Student: This site on nucleoside 2-deoxyribosyltransferase from Sorangium cellulosum mixes a greasy helical patch with loops rich in arginine. How does a 66-residue minibinder satisfy both?

Target: MKLYVASSWRNAYQPSVILALRDAGHDVYDFRHPGEGEHGFSWSEIDPDWQRWSVDEFRRGLRHRLAHHAFNRDYKALEWCDGCVLVLPSGMSAHLEAGWCAGRGKLVVVYAPELREAELMYKLFDYGDATPLHRDLNEVISQIEETYRRGLTT

Starting binder: LTPFEQSVKELLVLIDEAASLDRRTWEANQAGDFARAKVLNDQFKGVMAQSDAQYMKASADLPAKQ

Backbone model:
Amino acid sequence: MKLYVASSWRNAYQPSVILALRDAGHDVYDFRHPGEGEHGFSWSEIDPDWQRWSVDEFRRGLRHRLAHHAFNRDYKALEWCDGCVLVLPSGMSAHLEAGWCAGRGKLVVVYAPELREAELMYKLFDYGDATPLHRDLNEVISQIEETYRRGLTT
Amino acid sequence: LTPFEQSVKELLVLIDEAASLDRRTWEANQAGDFARAKVLNDQFKGVMAQSDAQYMKASADLPAKQ
């Protein structure tokens, strides 16, 4: 499958998820390493004082060509993917990406090696009779492969 | 162990260390111990940099698929 891995930049588990999915033969988008000669986006590329931004300054930052370019790169990957793997713990950005995928009818599988907050809206990721949220990475991989195999046979 | 398997084993050690530091940073912040949270977060950033370097090595060692 073509997979988008969504996580916060702080998530320590994300590299092992990328490698395990690629080793299983999936085509995986890593937002930390989007391509040769490219790097992940930081607001500091636009303004080193971004953490002190007002709402108006943030709105202008969203319109900056660097923000537009970085967004389009990730958005093309979201459109491209057949499914999303959300790696917890993660913040707003990863949850927005996963939610967008679920809203498009795509498979979203949650890898939750640890849980910090309960959230009802994870029910958006229910897929048929499954609630695809797993503590173990092997269960995440099995869920993805089961869904892919069903797609080939239907 | 293959070069890939050895590289992944070394990466998993760094991942476990970074995850522990991140959780302890979060716990310190929840307790209002902001000085400790800062120390732990600085350590976390150092381990995350090591983890990224090890990830790049493990990624290069991943066997090609045909």

Tutor: In principle, by covering nonpolar surface while giving charged groups partners. All structures and outcomes here are computed, not measured. Each mutant is compared with the template, the best binder so far.

Student: The binder's Phe4 touches target Asp23, its Met48 touches target Ala12, and its Ala18 grazes that alanine. What do Phe4 to Leu, Ala18 to Ile and Met48 to Leu do?

Tutor: They weaken predicted binding greatly. Ile18 reaches target Ala12, but Leu4 loses its partner and Leu48 only brushes target Trp9. Leucine may lack the reach.

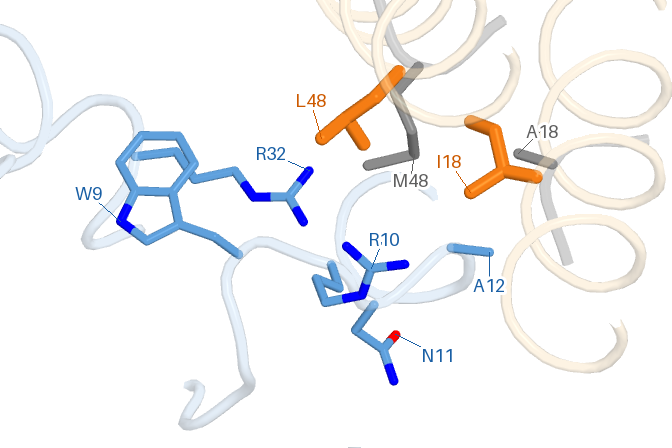
Met48 to Leu and Ala18 to Ile near target Trp9 and Ala12, with old side chains gray, new ones orange and target residues blue. Here and below, any dashes link polar atoms that lie close in one sampled model; the text goes by what most predictions agree on, which may be fewer bonds.

Student: Asp22 forms salt bridges with target Arg10 and Arg116, and Arg23 skims target Glu114 and Arg116. Tyr55 covers target Pro15, Ile18, Leu19 and His33, hydrogen-bonding to target Arg22 and Asp30. Are Asp22 to Val, Arg23 to Gln and Tyr55 to Glu worth pursuing?

Tutor: No, predicted binding is far worse, with no reliable placement. Removing salt bridges and charging a greasy contact could each hurt.

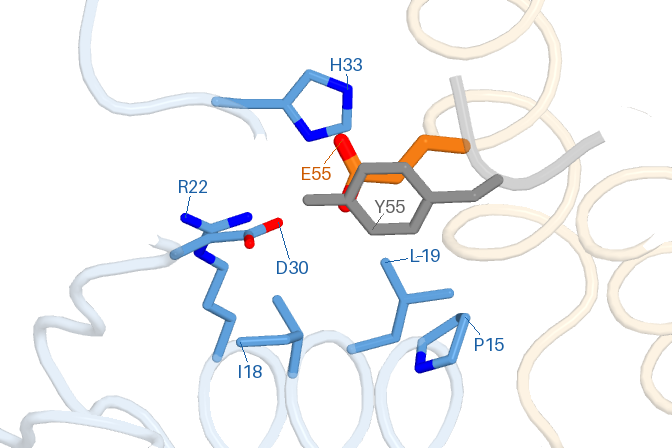
Tyr55 to Glu amid target Pro15, Ile18, Leu19 and His33.

Student: Phe44 leans on target Arg10, and Lys65 pairs with target Asp23. Would Phe44 to His, Tyr55 to Phe and Lys65 to Ser bind better or worse?

Tutor: Better, by prediction, making this the template. His44 still leans on target Arg10 and adds a hydrogen bond to its backbone, a possible source of the gain. Phe55 keeps the packing without the hydroxyl's bonds, and Ser65 lets go, so those polar contacts appear dispensable.

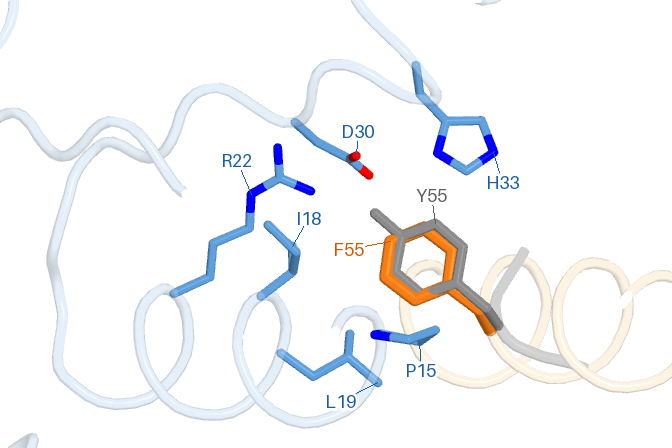
Tyr55 to Phe amid target Pro15, Leu19, Arg22 and Asp30.

Student: Ser51 grazes target Pro15, Ser59 grazes target Leu19, and Leu62 rests against target Arg22 and Asp23. Keep or cut Ser51 to Asn, Ser59 to Lys and Leu62 to Tyr?

Tutor: Cut; modelled binding worsens sharply and the docking is uncertain. All are larger, so crowding is plausible.

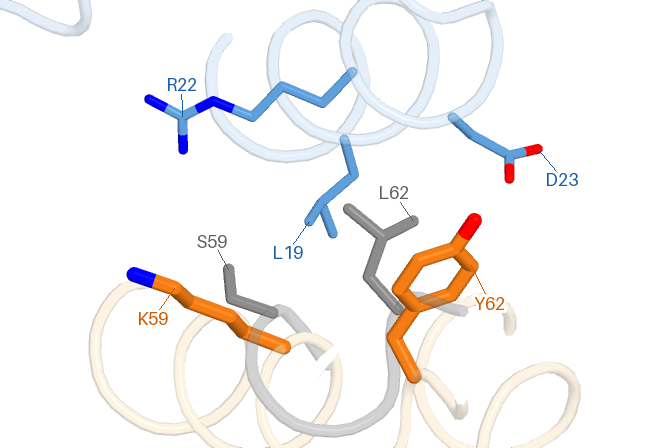
Ser59 to Lys and Leu62 to Tyr, overlaid on the template's pose near target Leu19, Arg22 and Asp23.

Student: With His44 on target Arg10, Phe55 on the greasy patch and Ser59 at its edge, what do His44 to Trp, Phe55 to Val and Ser59 to Leu do?

Tutor: They weaken predicted binding greatly, leaving no trustworthy arrangement. Valine probably cannot span the ring's surface, while the others add bulk.

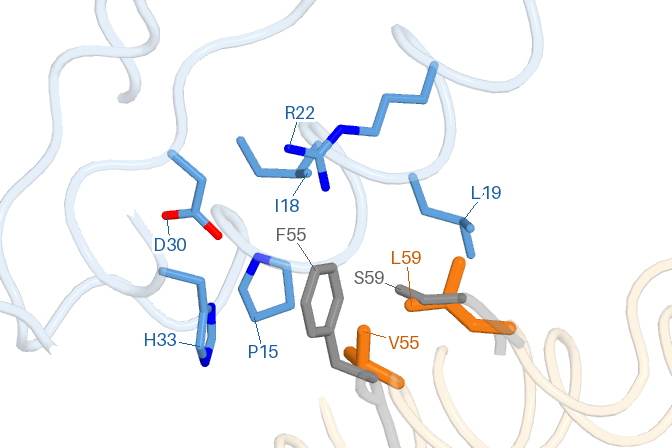
Phe55 to Val and Ser59 to Leu near target Ile18, Leu19 and His33.

Student: Asn41 hydrogen-bonds to target Arg10. Asp52 does so to target His33, which Met56 also touches. Are Asn41 to His, Asp52 to Tyr and Met56 to Glu promising?

Tutor: No, computed binding is much worse. His41 keeps its bond, Glu56 bonds to target His33, and Tyr52 shifts to target Trp9's backbone, Pro15 and Arg32. But Phe55 loses target His33, suggesting disrupted packing there.

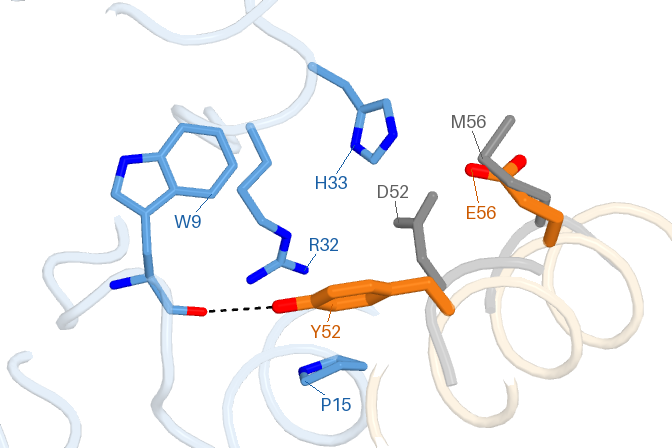
Asp52 to Tyr and Met56 to Glu near target Trp9, Arg32 and His33.

Student: Ala18 borders target Ala12, while Asp52 and Phe55 meet target His33. Better or worse with Ala18 to Ser, Asp52 to Gly and Phe55 to Glu?

Tutor: Far worse in the prediction, without a settled position. Glycine can loosen a helix, and glutamate again seems ill suited to the greasy patch.

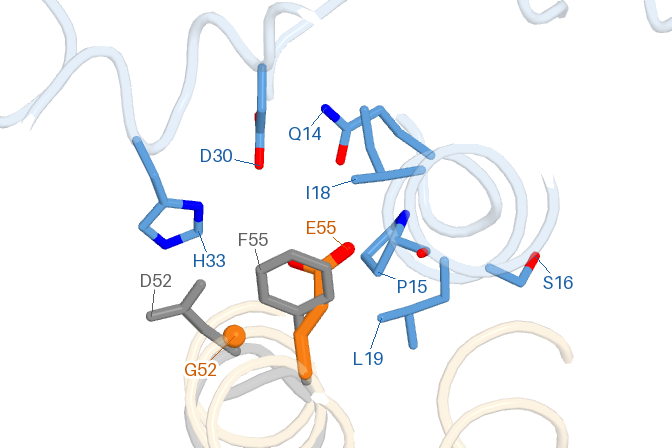
Phe55 to Glu and Asp52 to Gly, overlaid on the template's pose near target Pro15, Leu19 and His33.

Student: Ala19 touches target Tyr13, Trp26 lies against target Arg116, and Gln43 has no steady partner. Your call on Ala19 to Val, Trp26 to Met and Gln43 to Met?

Tutor: Cut; predicted binding worsens. Val19 and Met26 keep their partners and Met43 finds none, but His44 loses its backbone bond, perhaps through a small shift.

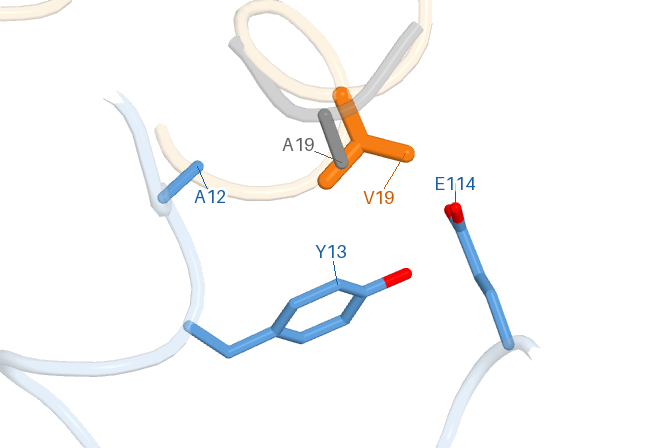
Ala19 to Val beside target Tyr13.

Student: Trp26 meets target Arg116, Asp52 bonds to target His33, and Pro63 makes no lasting contact. What do Trp26 to Tyr, Asp52 to Glu and Pro63 to Arg do?

Tutor: They strengthen predicted binding and join the template. Tyr26 and Glu52 keep the same partners, and Arg63 stays free. The unchanged Arg23 gains a salt bridge to target Glu114, which may explain the improvement, though no single substitution can be credited.

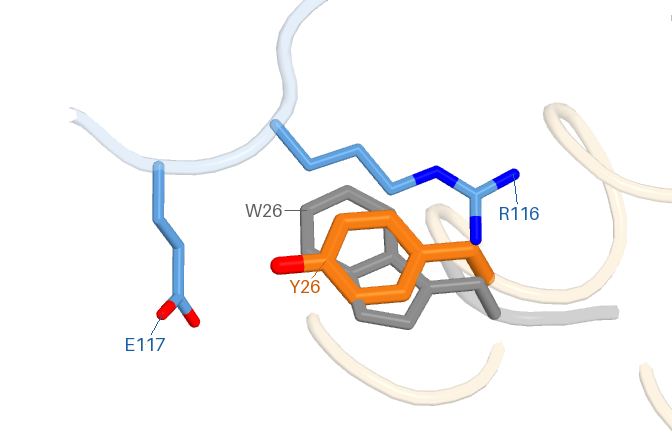
Trp26 to Tyr beside target Arg116 and Glu117.

Student: Val8 brushes target Leu19, Tyr26 meets target Arg116, and Glu52 bonds to target His33. Are Val8 to Met, Tyr26 to Gln and Glu52 to His worth pursuing?

Tutor: No, expected binding is far worse. Met8 gains packing with target Ser16 and Leu19, and Gln26 keeps its partner. His52 touches target His33 without hydrogen-bonding, possibly the costly change.

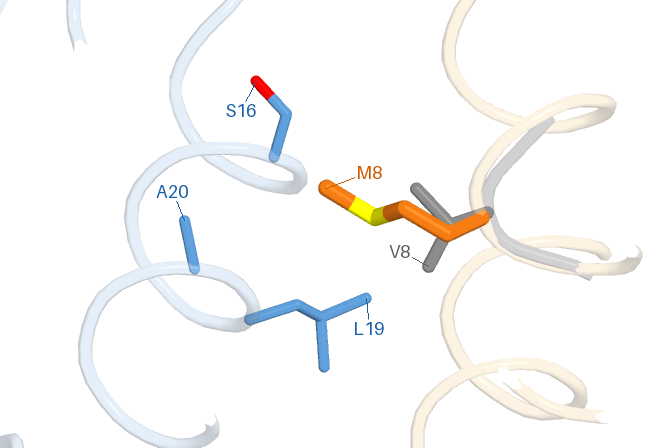
Val8 to Met near target Ser16 and Leu19.

Student: Asn41 bonds to target Arg10, Ala58 skims target Leu19, and Leu62 meets target Arg22 and Asp23. Better or worse with Asn41 to Gln, Ala58 to Asn and Leu62 to Lys?

Tutor: Much worse, as modelled, and the placement is doubtful. Polar groups may suit this partly greasy helix face poorly.

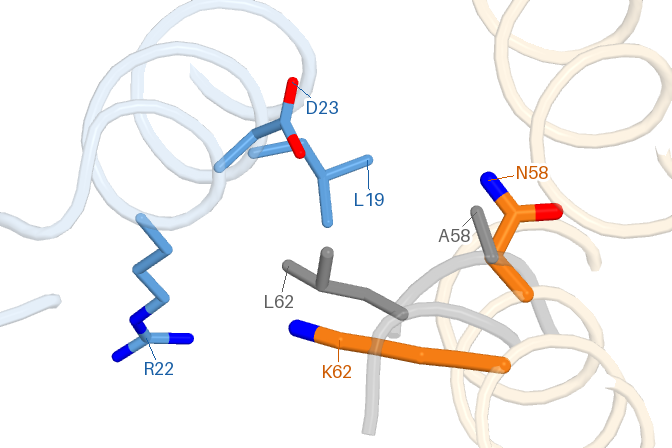
Leu62 to Lys and Ala58 to Asn, overlaid on the template's pose near target Leu19, Arg22 and Asp23.

Student: Arg23 pairs with target Glu114, while Thr25 and Ser51 graze target Arg10 and Pro15 respectively. Keep or cut Arg23 to Trp, Thr25 to Ser and Ser51 to Tyr?

Tutor: Cut; predicted binding falls steeply, with no dependable fit. Tryptophan cannot form the salt bridge, and tyrosine may lack room.

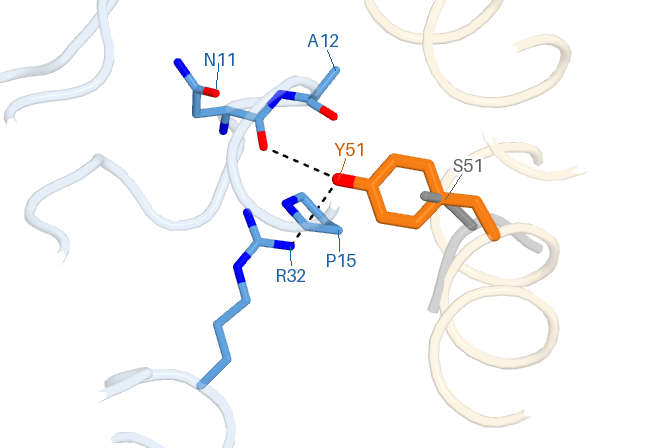
Ser51 to Tyr near target Ala12, Pro15 and Arg32.

Student: Ala18 borders target Ala12, Asp22 bridges target Arg10 and Arg116, and Leu62 meets target Arg22 and Asp23. What do Ala18 to Gln, Asp22 to Ala and Leu62 to Phe do?

Tutor: They greatly weaken computed binding, and the docking is unresolved. Depriving those arginines of their carboxylate is a likely cause.

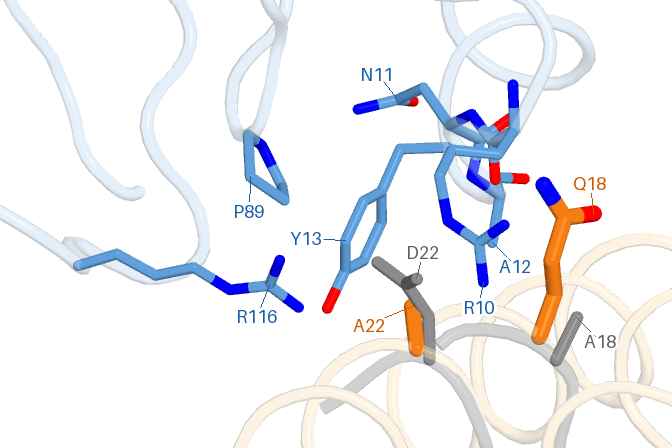
Asp22 to Ala and Ala18 to Gln, overlaid on the template's pose near target Arg10, Ala12 and Arg116.

Student: Ala19 touches target Tyr13, Glu52 target His33, and Leu62 target Arg22 and Asp23. Are Ala19 to Tyr, Glu52 to Asp and Leu62 to Met promising?

Tutor: No, predicted binding is far worse. All keep their partners, and Tyr19 even adds a hydrogen bond to target Glu114. The contacts don't explain this loss.

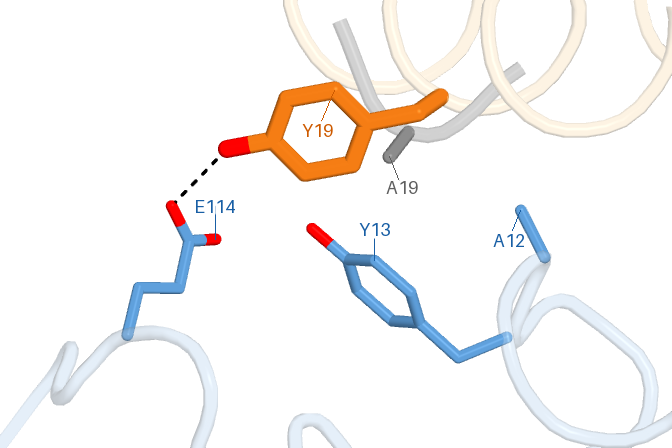
Ala19 to Tyr near target Tyr13 and Glu114.

Student: Leu12 brushes target Ser16, Thr25 brushes target Arg10, and Tyr26 lies against target Arg116. Better or worse with Leu12 to Lys, Thr25 to Trp and Tyr26 to Asp?

Tutor: Neither; predicted binding is about the same, so the template stays. Lys12 disengages and Asp26 only grazes target Arg116, but Trp25 settles against target Arg10 and Ala58 against target Leu19. Gains may offset losses.

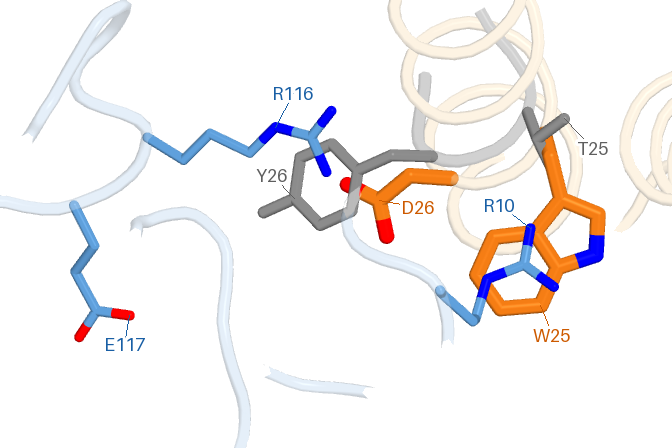
Tyr26 to Asp and Thr25 to Trp near target Arg10 and Arg116.

Student: Tyr26 meets target Arg116, Asn41 bonds to target Arg10, and Ala58 skims target Leu19. Your call on Tyr26 to His, Asn41 to Glu and Ala58 to Val?

Tutor: Cut; modelled binding is far worse, with no convincing placement. An acid near arginine sounds attractive, but geometry may matter more. The culprit is unclear.

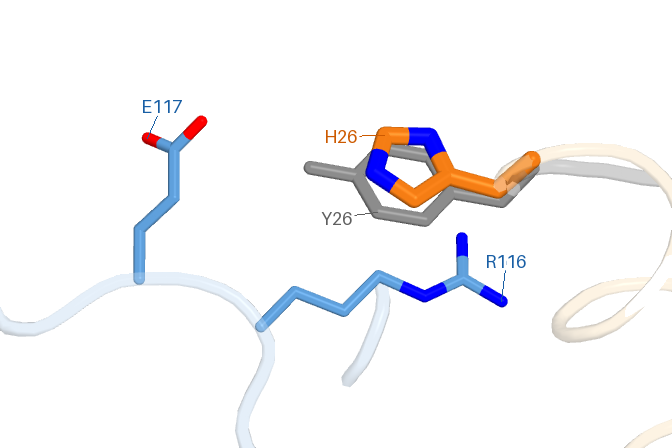
Tyr26 to His, overlaid on the template's pose beside target Arg116.

Student: Phe4 touches target Asp23, Leu11 skims target Pro15, Ser16 and Leu19, and Glu52 bonds to target His33. What do Phe4 to Thr, Leu11 to Ala and Glu52 to Lys do?

Tutor: They weaken predicted binding severely, leaving the orientation uncertain. Nonpolar surface shrinks, and lysine, unlike glutamate, could be repelled by target Arg32.

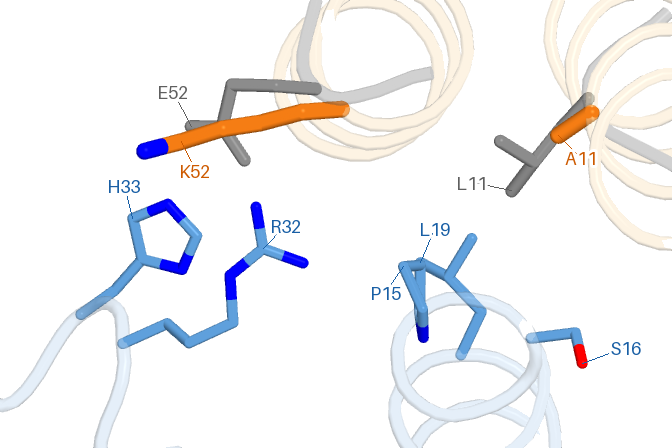
Glu52 to Lys and Leu11 to Ala, overlaid on the template's pose near target Leu19, Arg32 and His33.

Student: Ile15 covers target Ala12, Tyr13 and Ser16, Asp22 holds the arginines, and Leu62 meets target Arg22 and Asp23. Are Ile15 to Pro, Asp22 to Gln and Leu62 to Val worth pursuing?

Tutor: No, predicted binding is far worse, without a credible complex. Proline probably distorts the first helix, and glutamine lacks aspartate's charge.

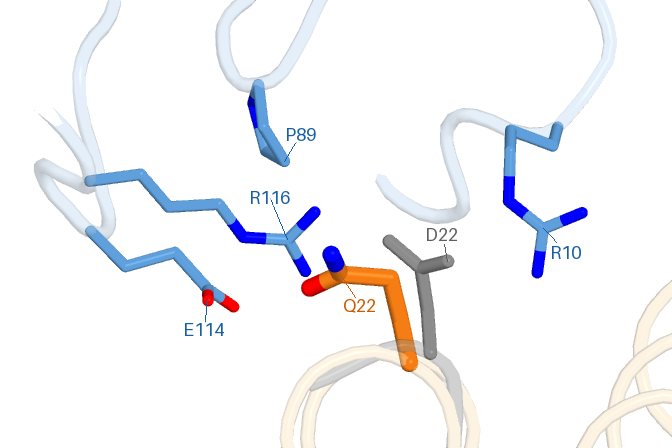
Asp22 to Gln, overlaid on the template's pose near target Arg10 and Arg116.

Student: Which design comes out best?

Tutor: The one carrying Tyr26, His44, Glu52, Phe55, Arg63 and Ser65. It is predicted to bind far better than the start, with a confidently modelled interface.

Final binder: LTPFEQSVKELLVLIDEAASLDRRTYEANQAGDFARAKVLNDQHKGVMAQSEAQFMKASADLRASQ

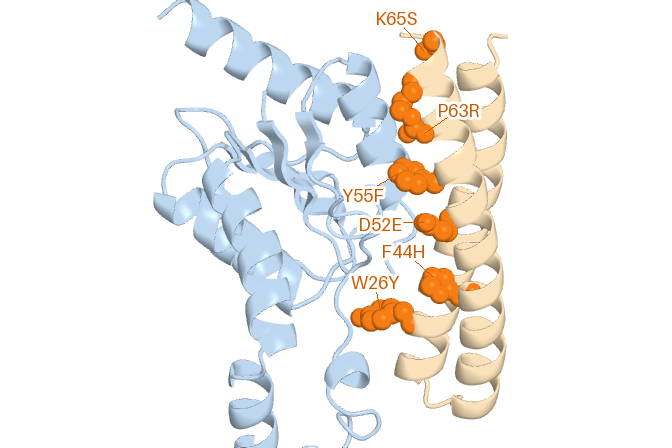
The final complex, with target pale blue, binder pale orange and substituted side chains as orange spheres.

Student: What does this target want?

Tutor: The predictions favor an aromatic ring at binder position 55 over the greasy patch, supported by nonpolar Phe4, Ile15, Ala19, Met48, Met56 and Leu62. At the loops they favor Asp22 between target Arg10 and Arg116, Arg23 against target Glu114, hydrogen-bonding Asn41 and His44 at target Arg10, and an acid at 52 for target His33. Tyr26 suits target Arg116, though a ring there is not indispensable.

They disfavor neutralizing Asp22, shrinking or charging position 55, enlarging Ala19, Ser51 or Ser59, and putting proline or glycine within the helices. Since substitutions come in groups, each preference remains an inference.